# Tuning a minibinder against an aspartate racemase

The target is an aspartate racemase from the Patescibacteria group, or possibly one domain of it. Enzymes of this family interconvert L- and D-aspartate.

Target sequence: MLKRRAIQLHSFDILCLVIACNTAHILIEELQSVSKIPFISMINEVAKQVNRDRINKVGLMATPSTIKYALYQKALKIKGVNTIIPKRKEQALLEKIIRNVLRGKIAEQDRQKLVSVSDSLKQRGAQAIILGCTELPLIFPEKYVLPVYNSVEILAMALLQKYYKQNTI

The site is broad and largely hydrophobic. It takes in the target's first helix, an exposed strand, several loops and the C-terminal helix. The binder has 87 residues and is built mostly from strands.

Starting binder: DDDDDLFKNVPFLGVKRNKKDGSIFLAPIEFDDDDEIYIYEYPLSDDDVDKVRLSEEKDDDGESLLSLEIINKNGKIIVKFAFLFVQ

In silico complex, binder last:
């Protein structure tokens, strides 16, 4: 389905494509293989920004599939950045919170639990947190003691810089 | 190419260039149940972009939508659109 959809877009005048879903990046290489339109990887753009900021170790908060397929871990390792993931019980808690946000249920107790997971990553040496799921920014606090990488914000800023930078210089 | 039903509602975003003046459009892309393609076009202004913000919106039925906002250095929202809630 996604591959067929990517081919259908050839008939439109599109310069590039992005996928606003971290987990769907499992398919990005297959999608690019059938698409004449270049895909810009949200995962790679986050890894580039982490590297530019000279961060060496990050805590990753993402879906089990994003973690299992090492989407961020591989991209970050190429940049010399180590990734730590939540412990098993913390990951299970994170997944419940993500499901609640998907159902439109944003609760203060879930925000506090989410912060406890990020604090555990910080105590294990994370210098920054990656919000590797598009739902997490809806509940994660606006201010946090570590730098926070919001994947969709970074992607959108990268697109704007790529196509509008000639107006700033 | 039939294995991807897991990602049926994954939003694609495109970038388009207006050939007449070189301006850029952010182009959310939707597919309906019949695979008909709907491409929306949001012009990106010359304003200095400061940040991108995600927020939750409710439709008229109380269902949650994910809203993307592009904000300039004066705090003005210069692009706003909502898209399907995805993982």
């Amino acid at each position: 389905m996604l591959k067929r959809r990517a081919i259908q877009l050839h008939s439109f005048d599109i310069l590039c494509l992005v996928i606003a879903c971290n987990t769907a990046h499992i398919l990005i290489e297959e999608l690019q293989s059938v698409s004449k339109i270049p895909f810009i990887s949200m995962i790679n753009e986050v890894a580039k920004q982490v590297n530019r900021d000279r961060i060496n170790k990050v805590g990753l908060m993402a879906t089990p599939s994003t973690i299992k397929y090492a989407l961020y871990q591989k991209a970050l390792k190429i940049k010399g950045v180590n990734t730590i993931i939540p412990k098993r019980k913390e990951q299970a808690l994170l997944e419940k919170i993500i499901r609640n946000v998907l159902r439109g249920k944003i609760a203060e107790q879930d925000r506090q639990k989410l912060v406890s997971v990020s604090d555990s990553l910080k105590q294990r040496g994370a210098q920054a947190i990656i919000l590797g799921c598009t739902e997490l920014p809806l509940i994660f606090p606006e201010k946090y003691v570590l730098p926070v990488y919001n994947s969709v914000e970074i992607l959108a800023m990268a697109l704007l810089q790529k196509y509008y930078k000639q107006n700033t210089i | 190419d039939d294995d991807d039903d897991l990602f049926k509602n994954v939003p694609f975003l495109g970038v388009k260039r207006n050939k007449k003046d070189g301006s850029i459009f952010l182009a959310p892309i939707e597919f309906d149940d019949d695979d008909e393609i709907y491409i929306y076009e949001y012009p990106l202004s010359d304003d200095d972009v400061d940040k991108v913000r995600l927020s939750e919106e409710k439709d008229d039925d109380g269902e949650s939508l994910l809203s993307l906002e592009i904000i300039n250095k004066n705090g003005k929202i210069i692009v706003k659109f909502a898209f399907l809630f995805v993982q």

Every structure and outcome described here is a computational prediction, and none comes from an assay.

At the outset, binder L13 and V15 pair through their backbones with the target strand running from L15 to V18. The binder's first three strands meet the target's first helix, strands 4 and 5 lie near target P137, L138 and the C-terminal helix, and the binder's tail reaches target T134 and E135.

## The first strands and the helices beside them

Taken on its own, I24L is predicted to be about binding-neutral. In binder strand 2, isoleucine lies against target Y163 and Y164, whereas leucine keeps only Y163. The binder's distant tail also loses its contacts with target T134 and L102. The two side chains match in size and greasiness, which may be why the swap matters little. The starting design stays.

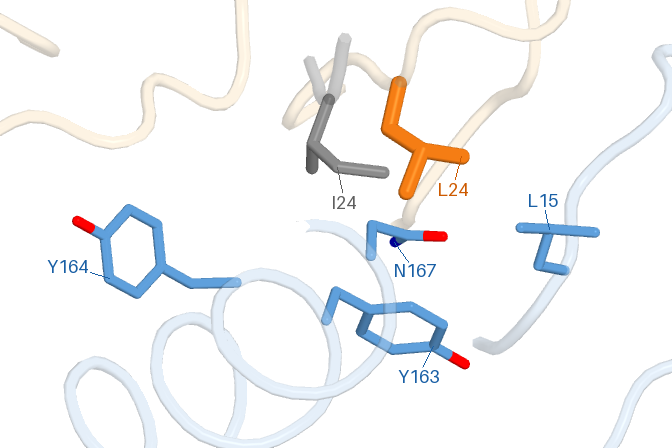
I24L near target Y163, Y164 and N167, with the old side chain in gray, the new one in orange and target residues in blue. Here and below, any dashes link polar atoms that lie close in one sampled model; only those that persist from model to model count as bonds in the text.

The F31H/D32L variant looks, in the prediction, like a worse binder than the best design so far, and it is dropped. Binder F31, in strand 2, covers target R5 and L9, while histidine reaches only R5. Binder D32 merely grazes R5, and leucine there finds no lasting partner. The salt bridge from binder D35 to target R5 goes too, as does the backbone hydrogen bond from binder P11 to target A20. A more polar ring probably suits L9 poorly, but the two swaps can't be separated.

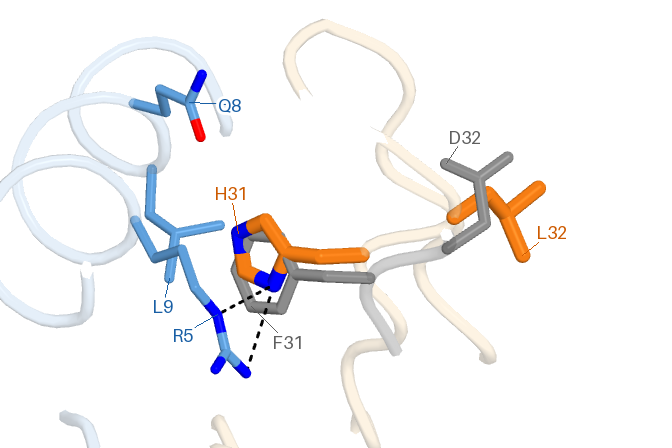
F31H and D32L beside target R5, Q8 and L9.

The F12Y/F31D variant is predicted to bind far less tightly than the best design so far, and it is also dropped. Binder F12, in strand 1, normally nestles among target L2, L9 and I19, with binder F31 sharing L9. The variant cannot be placed reliably on the target, so there are no new contacts to read. Adding both a hydroxyl and a negative charge to one oily patch is a plausible cause.

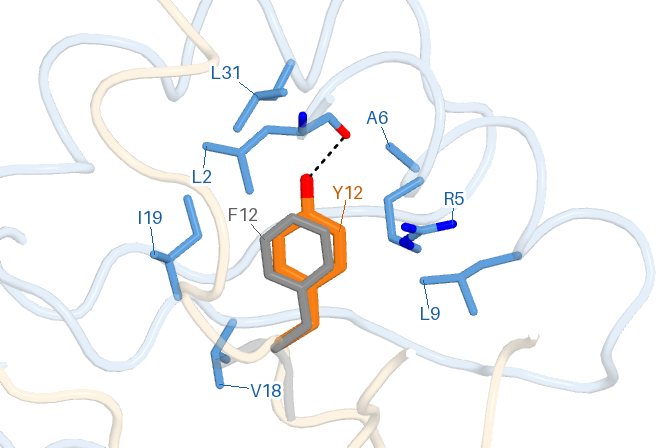
F12Y shown with target L2, L9 and I19.

As a pair, F12Y and K16E appear to disfavor predicted binding, so neither is kept. The tyrosine holds on to target L2 and L9, adds F39 and hydrogen-bonds to the L2 backbone, but it loses I19. Further along strand 1, binder K16 rests against target D13 and I14, which glutamate only brushes, perhaps because D13 repels it. Either swap could be responsible. Since tyrosine can be accommodated here, the previous variant's larger drop probably owes something to F31D.

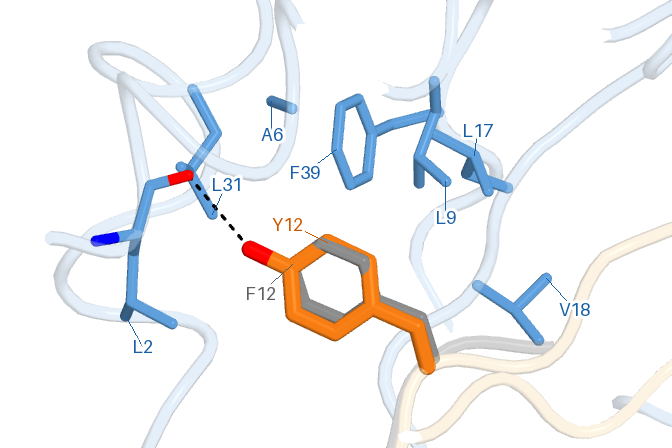
F12Y among target L2, L9 and F39.

## The two ends of the binder

The V86A variant looks like a better binder than the best design so far, going by the prediction. Binder V86, in the tail, touches target C21 and makes a backbone hydrogen bond to T134. Alanine gives up C21, and its backbone bonds to target E135 instead. Binder Q87 gains backbone hydrogen bonds with target N22, and binder L66 now meets T134. My reading is that the smaller side chain lets the tail settle into a better hydrogen-bonding position. V86A is carried forward.

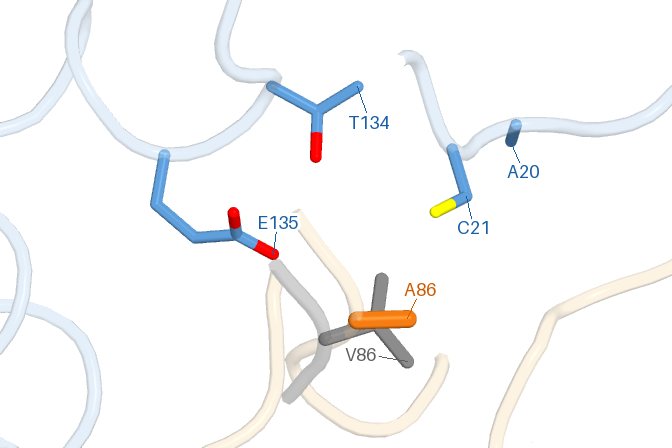
V86A near target C21, T134 and E135.

The D4M/F31S variant may well bind less tightly than the best design so far, according to the model, and it is discarded. Binder D4, in the first helix, touches target M1 and hydrogen-bonds to its backbone, while methionine makes no persistent contact. Serine at binder position 31 hydrogen-bonds to target R5 but leaves L9, which binder I37 also loses. Each polar replacement for F31 has now come with a predicted loss, though always alongside another swap.

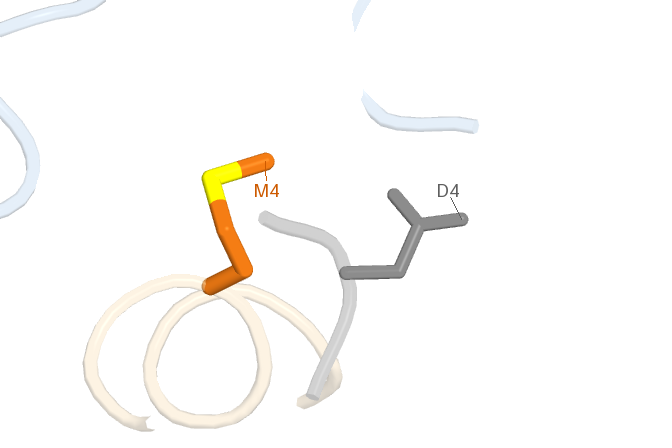
D4M, with the old binder laid onto the new pose and no target residue near enough to draw.

## Hydrophobic contacts around the sheet

Taken together, V10A and L54Q appear to disfavor predicted binding strongly. Binder V10, in the loop before strand 1, contacts target C21 and A24, whereas alanine hardly reaches A24. Binder L54, in strand 4, sits against target P137 and V152, and glutamine keeps neither. The binder shifts on the target, and its P11 lets go of target A20. Weakening two separate hydrophobic contacts may leave too little to fix the pose. Neither swap is kept.

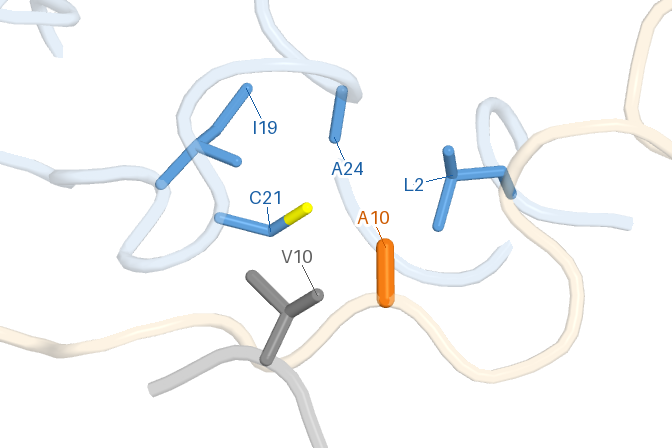
V10A next to target I19, C21 and A24.

The L26P/L54P variant looks like a far worse binder in the prediction, with no trustworthy pose, and it is set aside. Binder L26 had only a glancing contact with target L159, while L54 had the P137 and V152 patch. Both lie in strands, where proline removes a backbone NH and restricts the chain's geometry. The damage could therefore be to the binder's fold as much as to the interface.

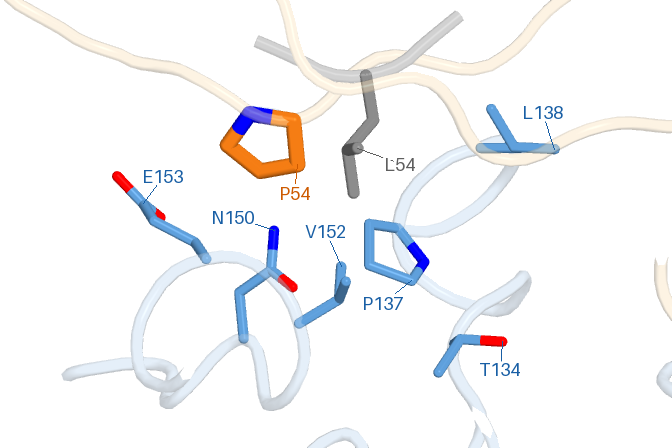
L54P, with the variant laid onto the earlier design's pose, near target P137, L138 and V152.

## The tail and strands 2 and 3

Taken alone, the Q87L variant is expected to bind less tightly than the best design so far, so glutamine stays. Binder Q87 ends the chain, bonding through its backbone to target N22, T134 and E135, hydrogen-bonding to T23 and touching L102. Leucine retains only L102, and binder A86 loses its bond to E135. A purely greasy side chain seems to pull the tail out of its polar seat, taking even the backbone bonds with it.

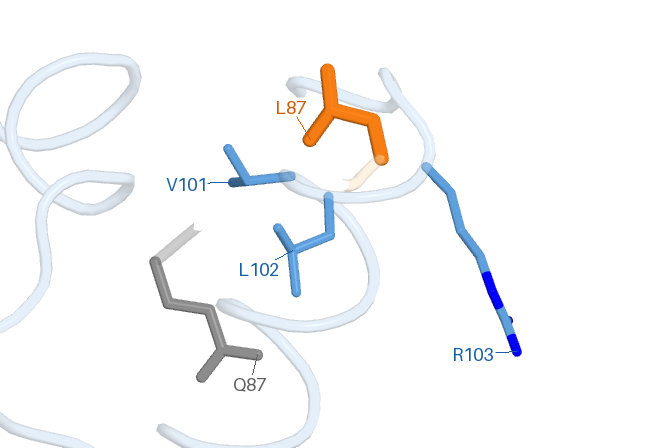
Q87L near target V101, L102 and R103, with the old binder laid onto the new pose.

Together, I24L and I37P appear to be binding-neutral in the prediction, and they are not adopted. Binder residue 24 keeps target Y163 and trades N167 for Y164. Binder I37, in strand 3, spans target Q8, L9 and F12, while proline touches only F12. The tail's contacts also shuffle. Position 37 seems forgiving, even of proline.

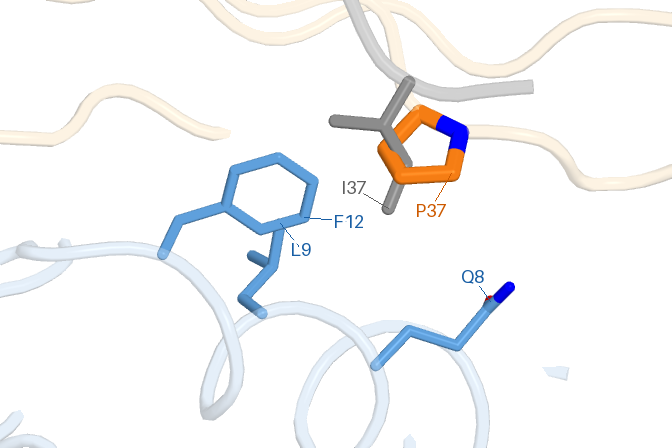
I37P beside target Q8, L9 and F12.

The I37P/Q87H variant looks like neither a better nor a worse predicted binder, so the best design so far is unchanged. Proline again keeps only target F12. Histidine at the binder's end preserves backbone bonds to target N22 and T134, hydrogen-bonds to E135 and fits against T63, L102 and C133. Unlike leucine, it can both fill space and form side-chain hydrogen bonds, which may explain why the tail stays seated.

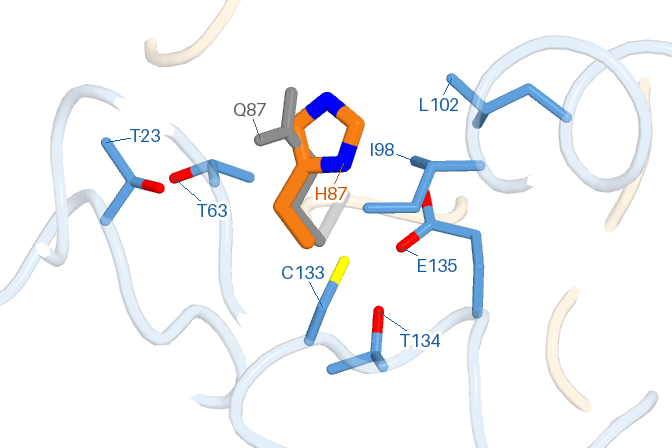
Q87H among target T63, L102, C133, T134 and E135.

## The target's C-terminal helix and nearby loops

The I24L/I70F variant may well bind more tightly than the best design so far, the model suggests, and both swaps are carried forward. Binder L24 keeps target Y163 and loses N167. In strand 5, binder I70 touches only target L160, whereas phenylalanine covers A156 as well. Binder F12 also gains target F39, although the salt bridge from binder K19 to target D13 is lost. Because I24L made little difference earlier, the larger ring filling space over a small alanine is the likelier cause, but I70F is never tried alone.

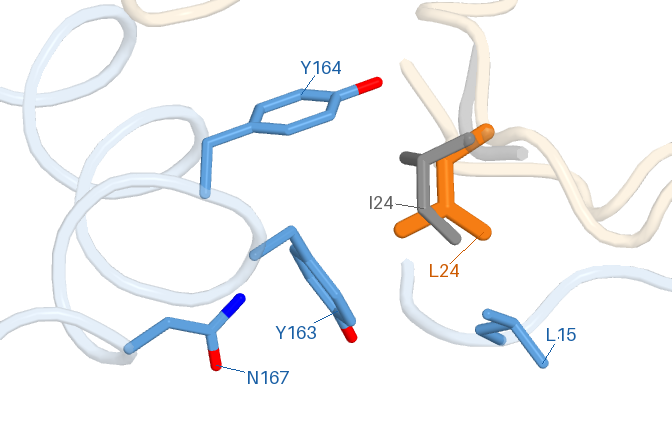
I24L beside target Y163, Y164 and N167.

As a pair, V10A and E56Y appear to leave predicted binding about where it was, and they are not kept. Binder V10 now contacts target L2, I19, C21 and A24, while alanine only skims the last three. In strand 4, binder E56 lies against target L138, and tyrosine moves over to G104. Unless the tyrosine is making up for a loss, V10A is tolerable, which points toward L54Q as the main problem in the earlier V10A/L54Q variant.

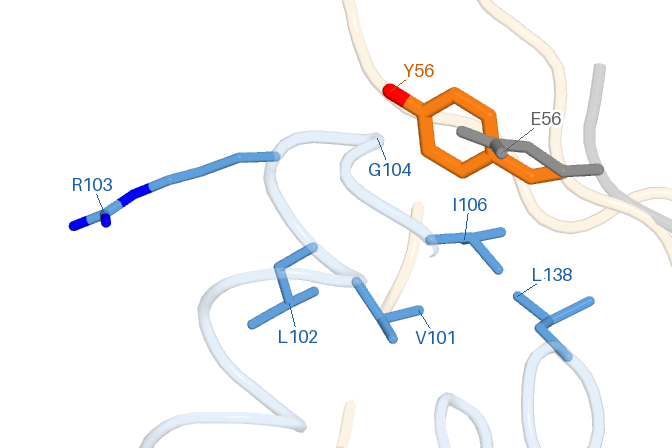
E56Y near target G104 and L138.

The D48K/R53K variant looks like a better predicted binder than the best design so far, and both swaps are adopted. Binder D48, in a loop, has no stable partner, but lysine lies against target Y164, as its long aliphatic stem is suited to do. Binder residue 53, in strand 4, makes no regular contact as arginine or lysine. Binder L24 adds a backbone hydrogen bond to target Y163 and a contact with Q166. The contacts hint at D48K, though the pair isn't separated.

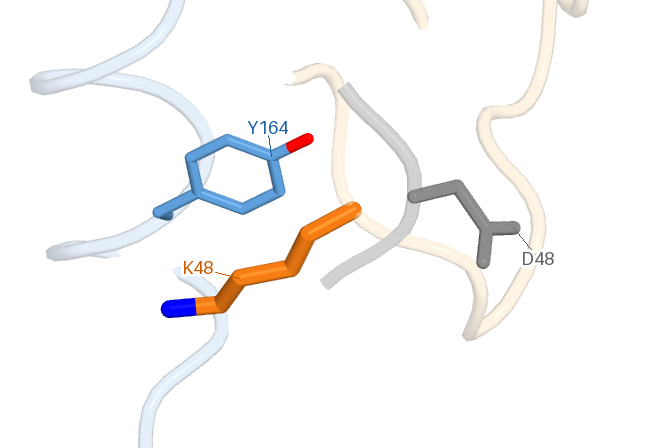
D48K next to target Y164.

The S64I/Q87P variant is predicted to bind less tightly than the best design so far, and it is dropped. In binder strand 5, isoleucine firms up serine's faint contact with target G104. Proline at the binder's end, however, loses the backbone bonds to target N22, T134 and E135 and the contacts with T63 and L102. Binder A86 releases E135 as well. This echoes Q87L, so the unseated tail is the probable cause.

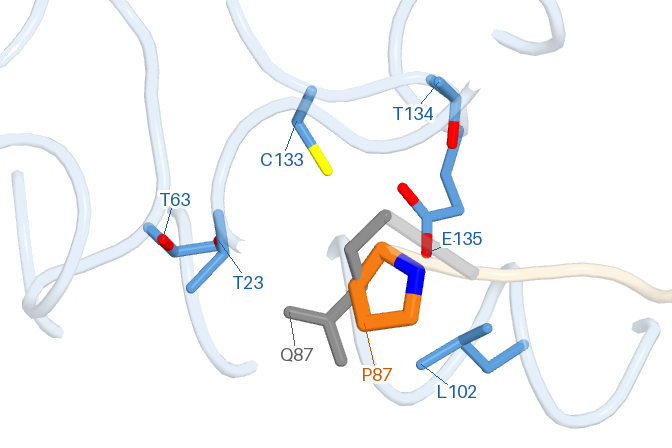
Q87P near target T63, L102, T134 and E135.

## The complete interface

The best design overall carries I24L, D48K, R53K, I70F and V86A. It is predicted to bind far better than the starting design, and its modelled interface is confident.

Final binder: DDDDDLFKNVPFLGVKRNKKDGSLFLAPIEFDDDDEIYIYEYPLSDDKVDKVKLSEEKDDDGESLLSLEFINKNGKIIVKFAFLFAQ

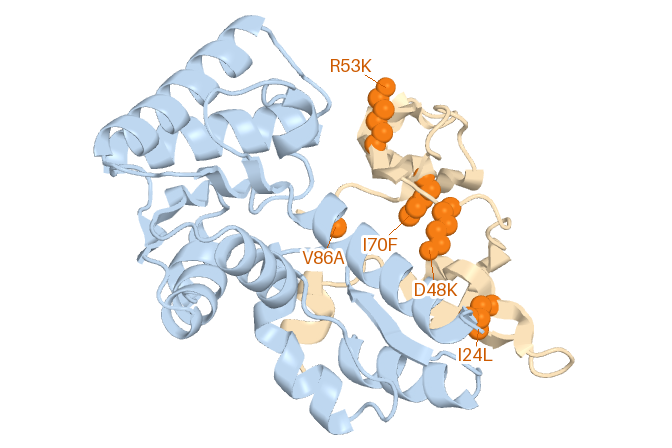
The whole final complex, with the target in pale blue, the binder in pale orange and the side chains that differ from the start as orange spheres.

The predictions favor a binder that pairs with the target's exposed strand through L13 and V15 and covers the hydrophobic patches on either side. Toward target L2, L9 and I19, they favor phenylalanine at binder positions 12 and 31. Over target P137 and V152, they favor leucine at binder position 54. Along the target's C-terminal helix, the preferred combination has an aromatic ring at binder position 70 over A156 and L160, an aliphatic residue at 24 beside Y163, and lysine at 48 against Y164. Apart from position 24, the evidence for these side chains comes from paired swaps.

The clearest single-swap evidence concerns the tail. The predictions favor a small residue at binder position 86 and a hydrogen-bonding one, glutamine or histidine, at 87, which keeps the backbone against target N22, T134 and E135. Binder positions 10, 24 and 37 seem to allow some latitude. The changes to avoid, as modelled, are polar replacements at binder positions 31 and 54, prolines at 26 and 54 together, and leucine or proline at 87.